# Mutating a nanobody against an EthD domain-containing protein

The binder in this study, a 126-residue nanobody, covered a helix and a neighbouring strand on an EthD domain-containing protein from Candidatus Wildermuthbacteria. All structures and binding changes described here were computed, and none was measured in the laboratory.

Target sequence: MAGFAVKYKAVDGEYYDKTHLPLAGAQIGKWVKALRVIRGKGDFQQITLVDLKDGVTASEVLESAEMKAVTADMANFTDPQAVEVLRFE

Starting nanobody: QVQLVESGGGLVQPGGSLRLSCAASGSTFNVLKSGWYRQAPGKQRELVAHILLGTNPNYADSVKGRFTISRDNAKNTVYLQMNSLKPEDTAVYYCNEIRFARDPYDPGFWEFEDSWGQGTQVTVSS

Backbone model:
């Protein structure tokens, strides 16, 4: 299954859950089967795992105009320069 | 699973008006996107209008100023008011909604549903 993971060093969790996730879902949800938010303490606070629908590639989603809109919201809840993305198949 | 049912299509003369409705059965929360698409014979399905949660409606250039999308959350229904109809508007109109749900027993897990109605025919003809 294709997908991607996003690692956040610090997250405003309330904004993420109430604003960012709904925005991301509206933009890229047509490609997404499911996602999992994992939060903890340490050198980074959150990993979001995105599981894409059959036949959808991570590159297709990550390089889309829809994803640019999602990425533009990151400054509202994290440091965008500290965000790391891992693609998987 | 949410079921979407369109209504309000029909035959209308050029310059006329129609109001399409899309009623959703099932959950009334976690609606992220509501939209209308259309497909004419032999052509690809195209976006007509959509509303993303918390934003102003967006319209295809070909319908701006003539069509208005709106959502009545209490009725779980999306509308497309179509004015000044043209023969070029003839198509099957489909509603689309994207919804999401958080698993109540696994609060970090979210699922998404991209739902489509079966379509309603709009014909603009003399």
């Amino acid at each position: 299954m294709a997908g991607f993971a996003v690692k956040y060093k610090a997250v405003d969790g309330e904004y993420y859950d109430k604003t960012h996730l709904p925005l991301a879902g509206a933009q890229i949800g047509k490609w997404v089967k499911a996602l999992r938010v994992i939060r903890g303490k340490g050198d980074f606070q959150q990993i979001t795992l995105v599981d894409l629908k059959d036949g959808v590639t991570a590159s297709e989603v990550l390089e889309s105009a829809e994803m640019k809109a999602v990425t533009a919201d990151m400054a509202n809840f994290t440091d965008p320069q500290a965000v790391e993305v891992l693609r998987f198949e | 699973q949410v079921q979407l049912v369109e209504s309000g299509g029909g035959l209308v003369q050029p310059g006329g008006s129609l109001r399409l409705s899309c009623a959703a059965s099932g959950s009334t929360f976690n609606v992220l996107k509501s939209g209308w698409y259309r497909q004419a014979p032999g052509k690809q399905r195209e976006l007509v209008a959509h509303i993303l949660l918390g934003t102003n409606p967006n319209y295809a250039d070909s319908v701006k100023g003539r069509f208005t999308i709106s959502r009545d959350n209490a009725k779980n229904t999306v509308y497309l008011q179509m004015n000044s109809l043209k023969p070029e508007d003839t198509a099957v109109y489909y509603c689309n909604e994207i919804r999401f749900a958080r698993d109540p027993y696994d609060p970090g897990f979210w699922e998404f549903e991209d739902s489509w109605g079966q379509g309603t025919q709009v014909t603009v003809s003399s």

Residues are numbered sequentially along each chain, without an antibody numbering scheme. On the target, the helical surface offered L21, P22, G25, A26, G29 and K30, while the strand offered A34 through V37. The nanobody met the helix with L32 in CDR1, L52 in CDR2, and I98, F100 and D114 in CDR3. Further CDR3 residues, D106, G108, F109, W110 and F112, lined the strand, with the last two also reaching the helix.

Each candidate was made by mutating the best nanobody so far, called the parent, and was compared with it.

## Candidate 1: D106→R and W110→G

The model suggested that D106→R with W110→G left affinity far lower than before. D106 had formed a salt bridge with target R36, while W110 lay against target L21 and L35 and made a backbone hydrogen bond to L35. No reliable pose emerged for the candidate. Charge repulsion and the missing ring were both plausible causes.

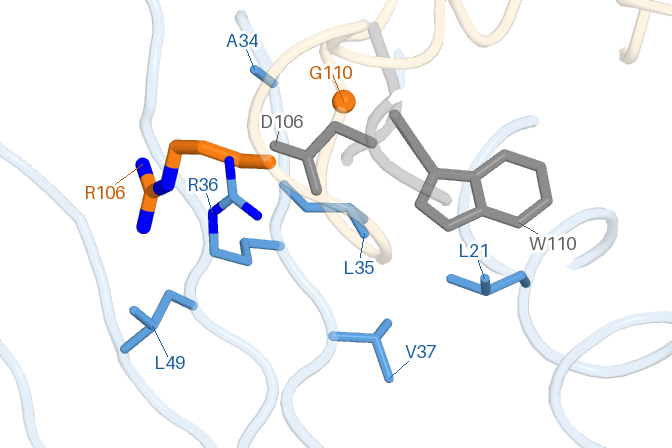
D106→R and W110→G overlaid on the parent's pose near target L21, L35 and R36, with old side chains gray, new ones orange and target residues blue. Here and below, any dashes link polar atoms that lie close in one sampled model; the description keeps to bonds found in a majority of the models.

## Candidate 2: F109→Y

Swapping in F109→Y was predicted to make the nanobody a weaker binder. Tyrosine adds only a hydroxyl, and it rested against target A34 and R36 just as phenylalanine had, so the contacts did not explain the decline.

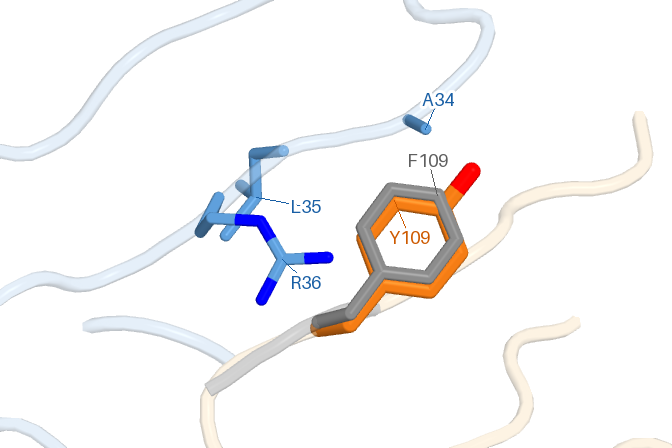
F109→Y beside target A34, L35 and R36.

## Candidate 3: L52→Y

When introduced into CDR2, L52→Y severely impaired predicted binding. Leucine had touched target A26, but the nanobody now sat differently, with tyrosine against target A5, L49 and L86. The larger ring may not have fitted beside the helix.

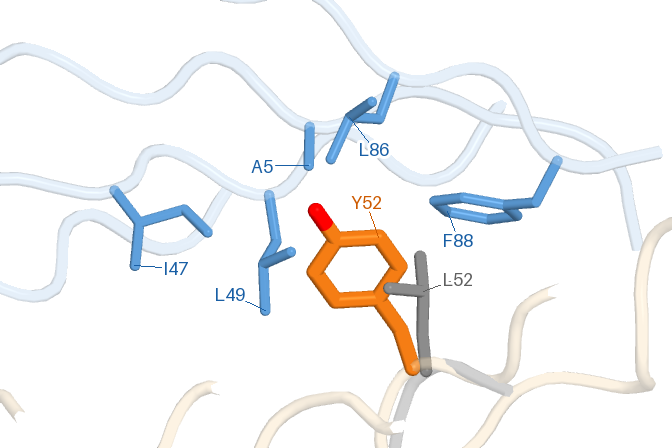
L52→Y near target A5, L49 and L86, with the parent overlaid on the new pose.

## Candidate 4: F100→W

The model suggested that F100→W raised affinity. Both residues lay against target L21 and P22, and the broader indole ring probably covered this nonpolar patch more fully. This candidate became the parent. In it, nanobody F112 touched target G25, G29, V32, K33 and L35, and made a backbone hydrogen bond to K33.

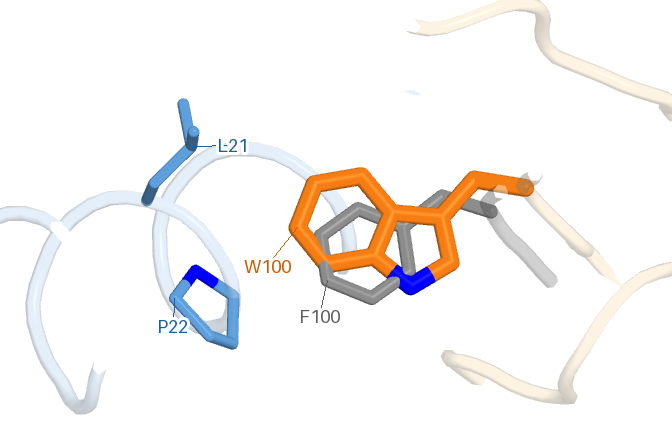
F100→W beside target L21 and P22.

## Candidate 5: W110→E and F112→Q

Swapping in W110→E and F112→Q gave a much weaker predicted binder, with no dependable placement on the target. Both aromatic rings had spanned helix and strand, sharing target L35. Polar replacements probably suited this largely nonpolar surface poorly.

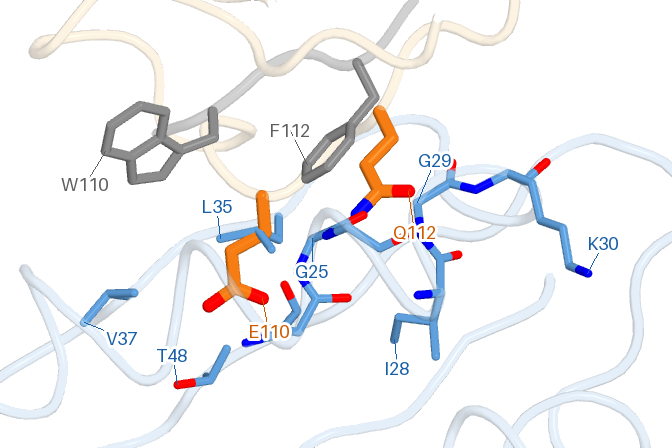
W110→E and F112→Q overlaid on the parent's pose near target G25, G29 and L35.

## Candidate 6: F112→D

On its own, F112→D sharply impaired predicted binding, and the complex could not be modelled with confidence. Target G25 and G29, lacking side chains, leave the helix open to a flat ring. A short, charged aspartate would probably cover little of that space and be costly to bury.

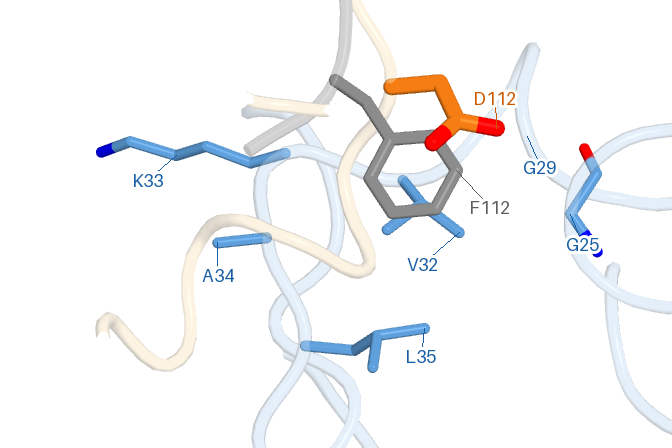
F112→D overlaid on the parent's pose near target G25, G29, V32 and L35.

## Candidate 7: D106→E and F109→W

The model put affinity far lower with D106→E and F109→W. Glutamate kept the negative charge but lost the salt bridge to target R36 and found no lasting partner. Tryptophan added target L35 to the A34 and R36 contacts, while nanobody F112 stopped resting against target K33. Either larger side chain might have disturbed the loop.

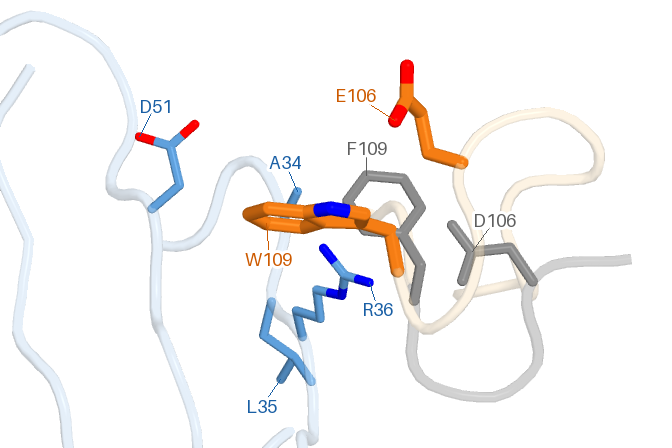
F109→W and D106→E near target A34, L35, R36 and D51.

## Candidate 8: F109→D and W110→V

Swapping in F109→D and W110→V was predicted to weaken binding greatly. Aspartate traded ring contacts for a salt bridge with target R36, and valine held target L35 but lost L21. Nanobody R102 also paired with target D17, while I98 lost target G29 and F112 let go of target K33. The new charge pairs apparently could not repay the lost packing.

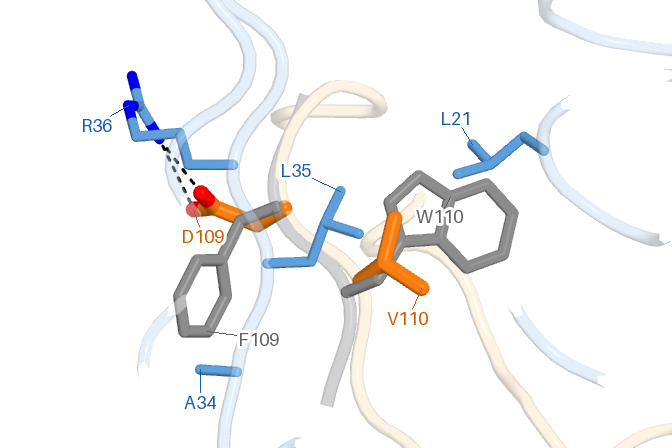
F109→D and W110→V near target L21, A34, L35 and R36.

## Candidate 9: L32→F and F109→Y

Introduced together, L32→F and F109→Y badly impaired predicted binding. Phenylalanine kept leucine's contacts with target P22, G25 and A26, and tyrosine kept target A34 and R36. However, nanobody W100 lost target L21 and P22, and F112 no longer lay against target K33. The ring at 32 may have crowded W100, although it was never tested alone.

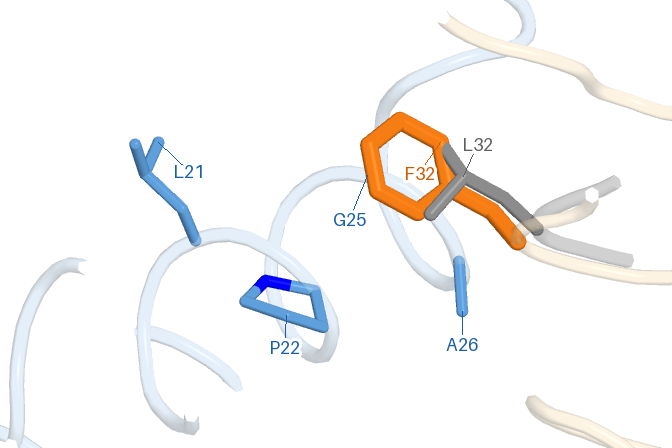
L32→F beside target L21, P22, G25 and A26.

## Candidate 10: W110→H and F112→D

The model suggested that W110→H with F112→D left affinity far below the parent's, and it settled on no trustworthy pose. Both large rings over target L35 had given way to smaller, more polar groups. Since F112→D alone had been as disruptive, little could be learned about histidine.

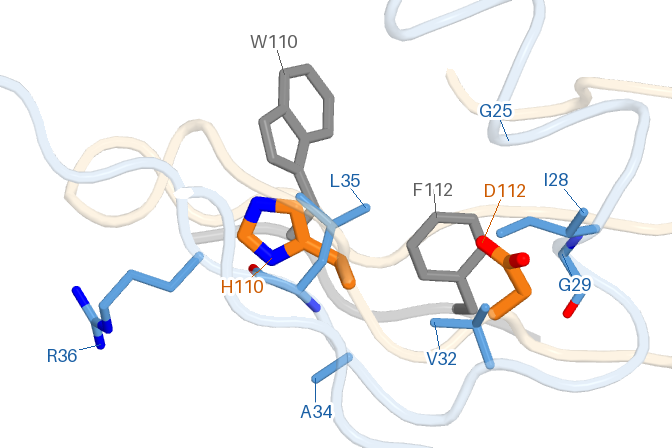
W110→H and F112→D overlaid on the parent's pose near target G25, G29 and L35.

## Candidate 11: F109→W and F112→Y

Swapping in F109→W and F112→Y produced a far weaker predicted binder whose placement was uncertain. Both positions stayed aromatic, so that property alone was insufficient. A hydroxyl at 112 may have lacked room between the target's helix and strand, or the bulkier ring at 109 may have sat poorly over target A34 and R36.

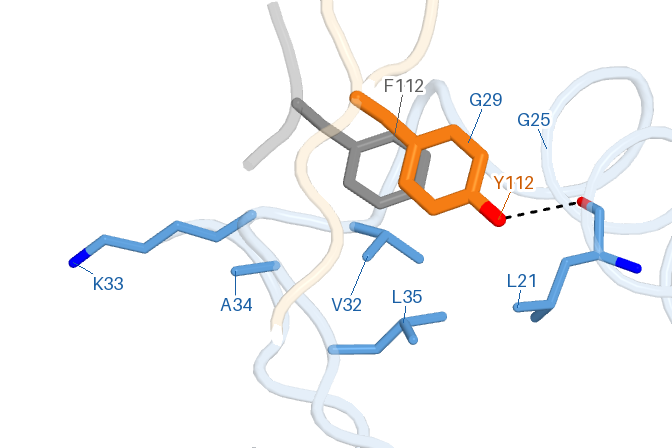
F112→Y near target G25, G29, V32, K33 and L35.

## Candidate 12: F109→Y and W110→Y

When introduced together, F109→Y and W110→Y improved predicted binding. Y109 still lay against target A34 and R36, and Y110 preserved the contacts with target L21 and L35, including the backbone hydrogen bond. These unchanged partners did not explain the gain. F109→Y had been unfavorable in the starting design and W110→Y was never tested alone, so the credit belonged to the pair. This candidate became the parent, carrying W100, Y109 and Y110.

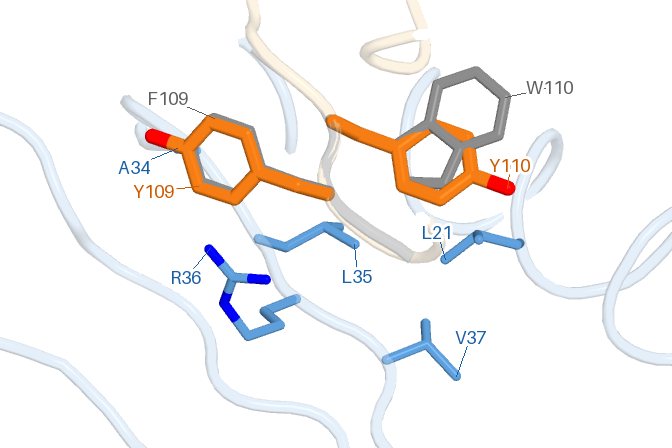
F109→Y and W110→Y beside target L21, A34, L35 and R36.

## Candidate 13: Y109→S

The model suggested that Y109→S left affinity much lower. Tyrosine had covered target A34 and R36, whereas serine only grazed target L35 and R36. Because serine also carries a hydroxyl, the ring was probably what mattered, offering a broad face to the arginine.

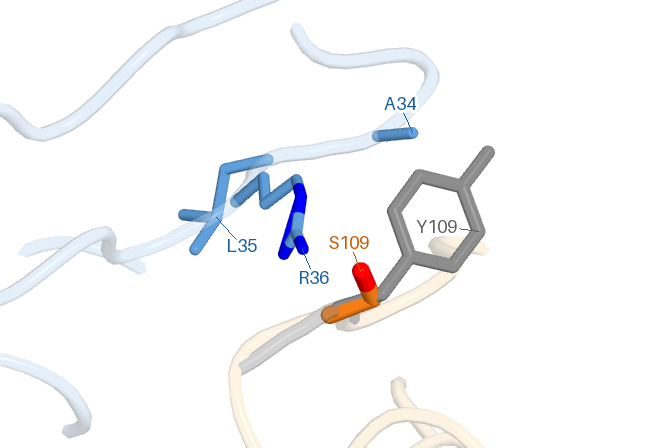
Y109→S beside target A34, L35 and R36.

## Candidate 14: L52→V and F112→M

Swapping in L52→V and F112→M gave a much weaker computed binder. Leucine had reached target A26 and Q27, but valine merely brushed A26. Methionine kept only target G29 and the backbone bond to target K33, suggesting that a flexible chain was a poor substitute for the ring. Nanobody L53 and W100 gained contacts on the helix, while L32 and I98 lost some.

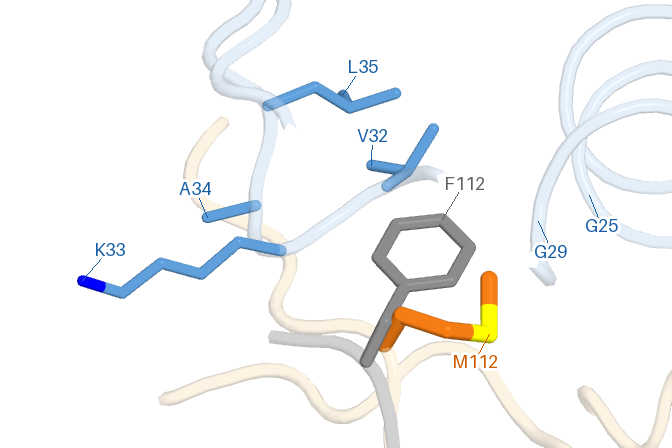
F112→M near target G25, G29, V32, K33 and L35.

## Candidate 15: L32→I and D114→G

In combination, L32→I and D114→G strongly impaired predicted binding. Isoleucine retained target G25 but lost P22 and A26. Glycine removed the salt bridge that D114 made with target K53 in this parent. Either loss could have contributed.

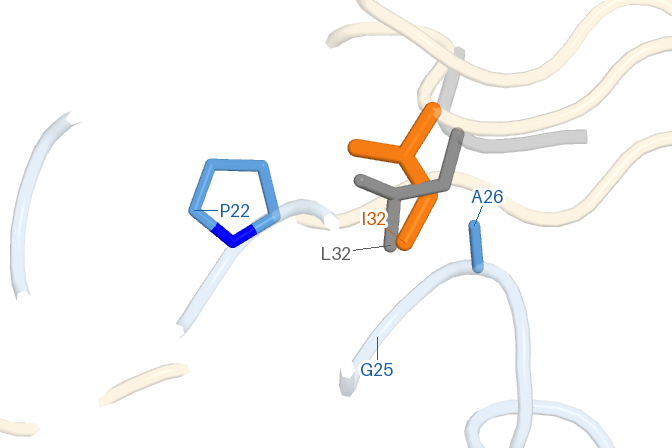
L32→I beside target P22, G25 and A26.

## Candidate 16: D106→N and G108→R

The model put affinity far lower with D106→N and G108→R, and could not place the nanobody reliably. Asparagine removed the charge that had paired with target R36. Arginine added bulk and positive charge nearby, where G108 had made a backbone hydrogen bond to target V37, and may have distorted the loop.

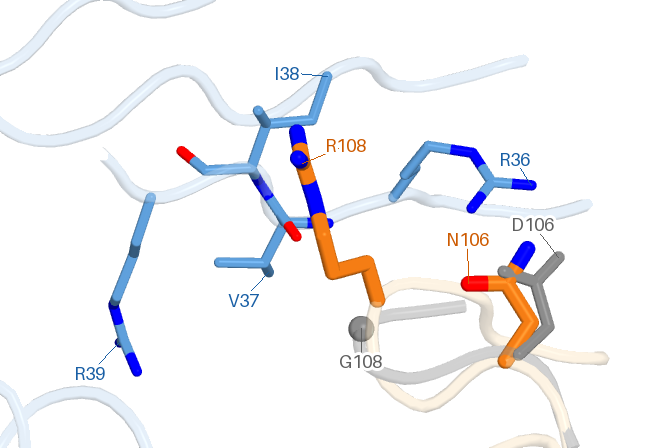
D106→N and G108→R overlaid on the parent's pose near target R36, V37 and R39.

## Candidate 17: L32→V

Swapping in L32→V was predicted to leave a far weaker binder. Valine kept target G25 and A26 but lost P22, which nanobody L53 touched instead. Like isoleucine, valine branches close to the backbone, and it probably lacked leucine's reach across the helix.

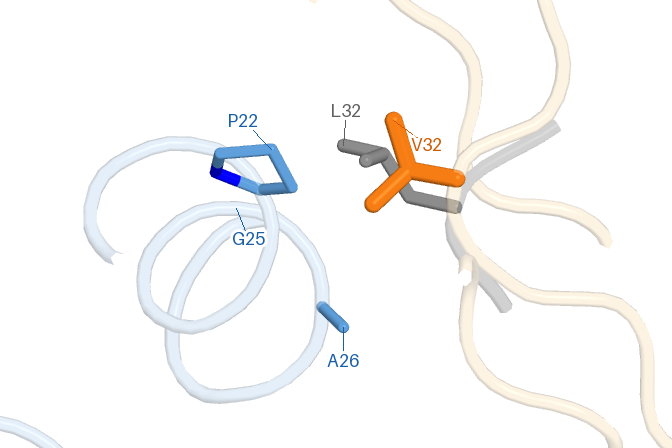
L32→V beside target P22, G25 and A26.

## Candidate 18: L52→N

When introduced into the parent, L52→N had little effect on predicted binding. Asparagine kept target A26 and lost Q27. Its similarity to leucine in size and branching suggested that shape mattered more than hydrophobicity here. The parent was retained.

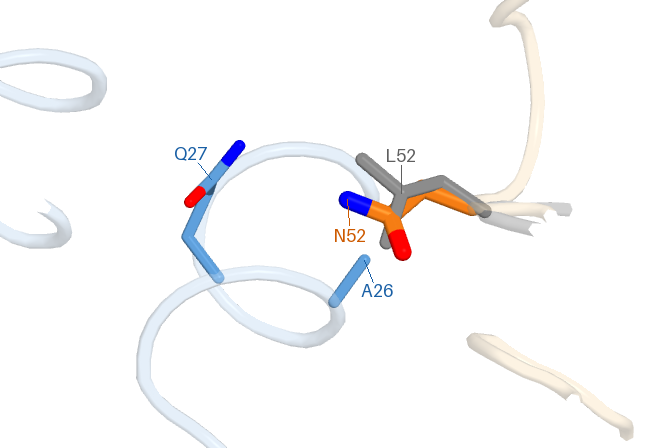
L52→N beside target A26 and Q27.

## Candidate 19: L52→H and F112→R

The model suggested that L52→H with F112→R left affinity far lower. Histidine scarcely reached target A26. Arginine gave up the ring's contacts for a hydrogen bond to the backbone of target G29, and brought its positive charge close to target K53, a likely source of repulsion. Nanobody L53 and W100 again gained helix contacts as L32 and I98 lost some.

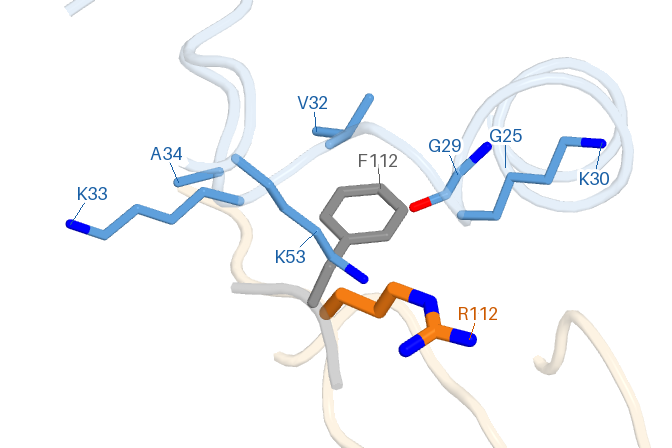
F112→R near target G25, G29, K33 and K53.

## The resulting design

The best design was candidate 12, carrying F100→W, F109→Y and W110→Y. Its interface was modelled with confidence, and its predicted binding was far better than that of the starting nanobody.

Final sequence: QVQLVESGGGLVQPGGSLRLSCAASGSTFNVLKSGWYRQAPGKQRELVAHILLGTNPNYADSVKGRFTISRDNAKNTVYLQMNSLKPEDTAVYYCNEIRWARDPYDPGYYEFEDSWGQGTQVTVSS

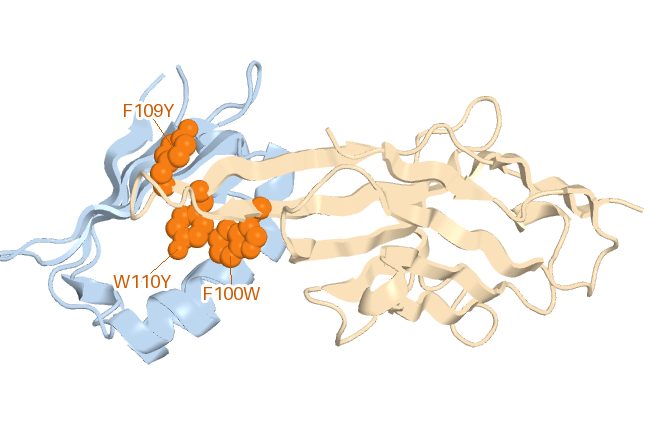
The final complex, with the target pale blue, the nanobody pale orange and the side chains that differ from the start as orange spheres.

## What the predictions favored on this target

The predictions favored aromatic CDR3 side chains across the target's helix and strand: tryptophan at 100 over target L21 and P22, tyrosines together at 109 and 110 along target A34 to R36, and phenylalanine at 112 between target G25, G29 and L35. Leucine suited nanobody position 32, and either leucine or asparagine served at 52.

Around this core, the favored design kept I98 against target G29 and K30, salt bridges from D106 to target R36 and from D114 to target K53, and backbone hydrogen bonds from G108, Y110 and F112 to the strand. The individual worth of I98, D106, G108 and D114 was not isolated.

The clearest changes to avoid were valine at 32, tyrosine at 52, serine at 109 and aspartate at 112. Every candidate that replaced F112 fared much worse in the model, and new polar contacts did not rescue those that gave up aromatic packing.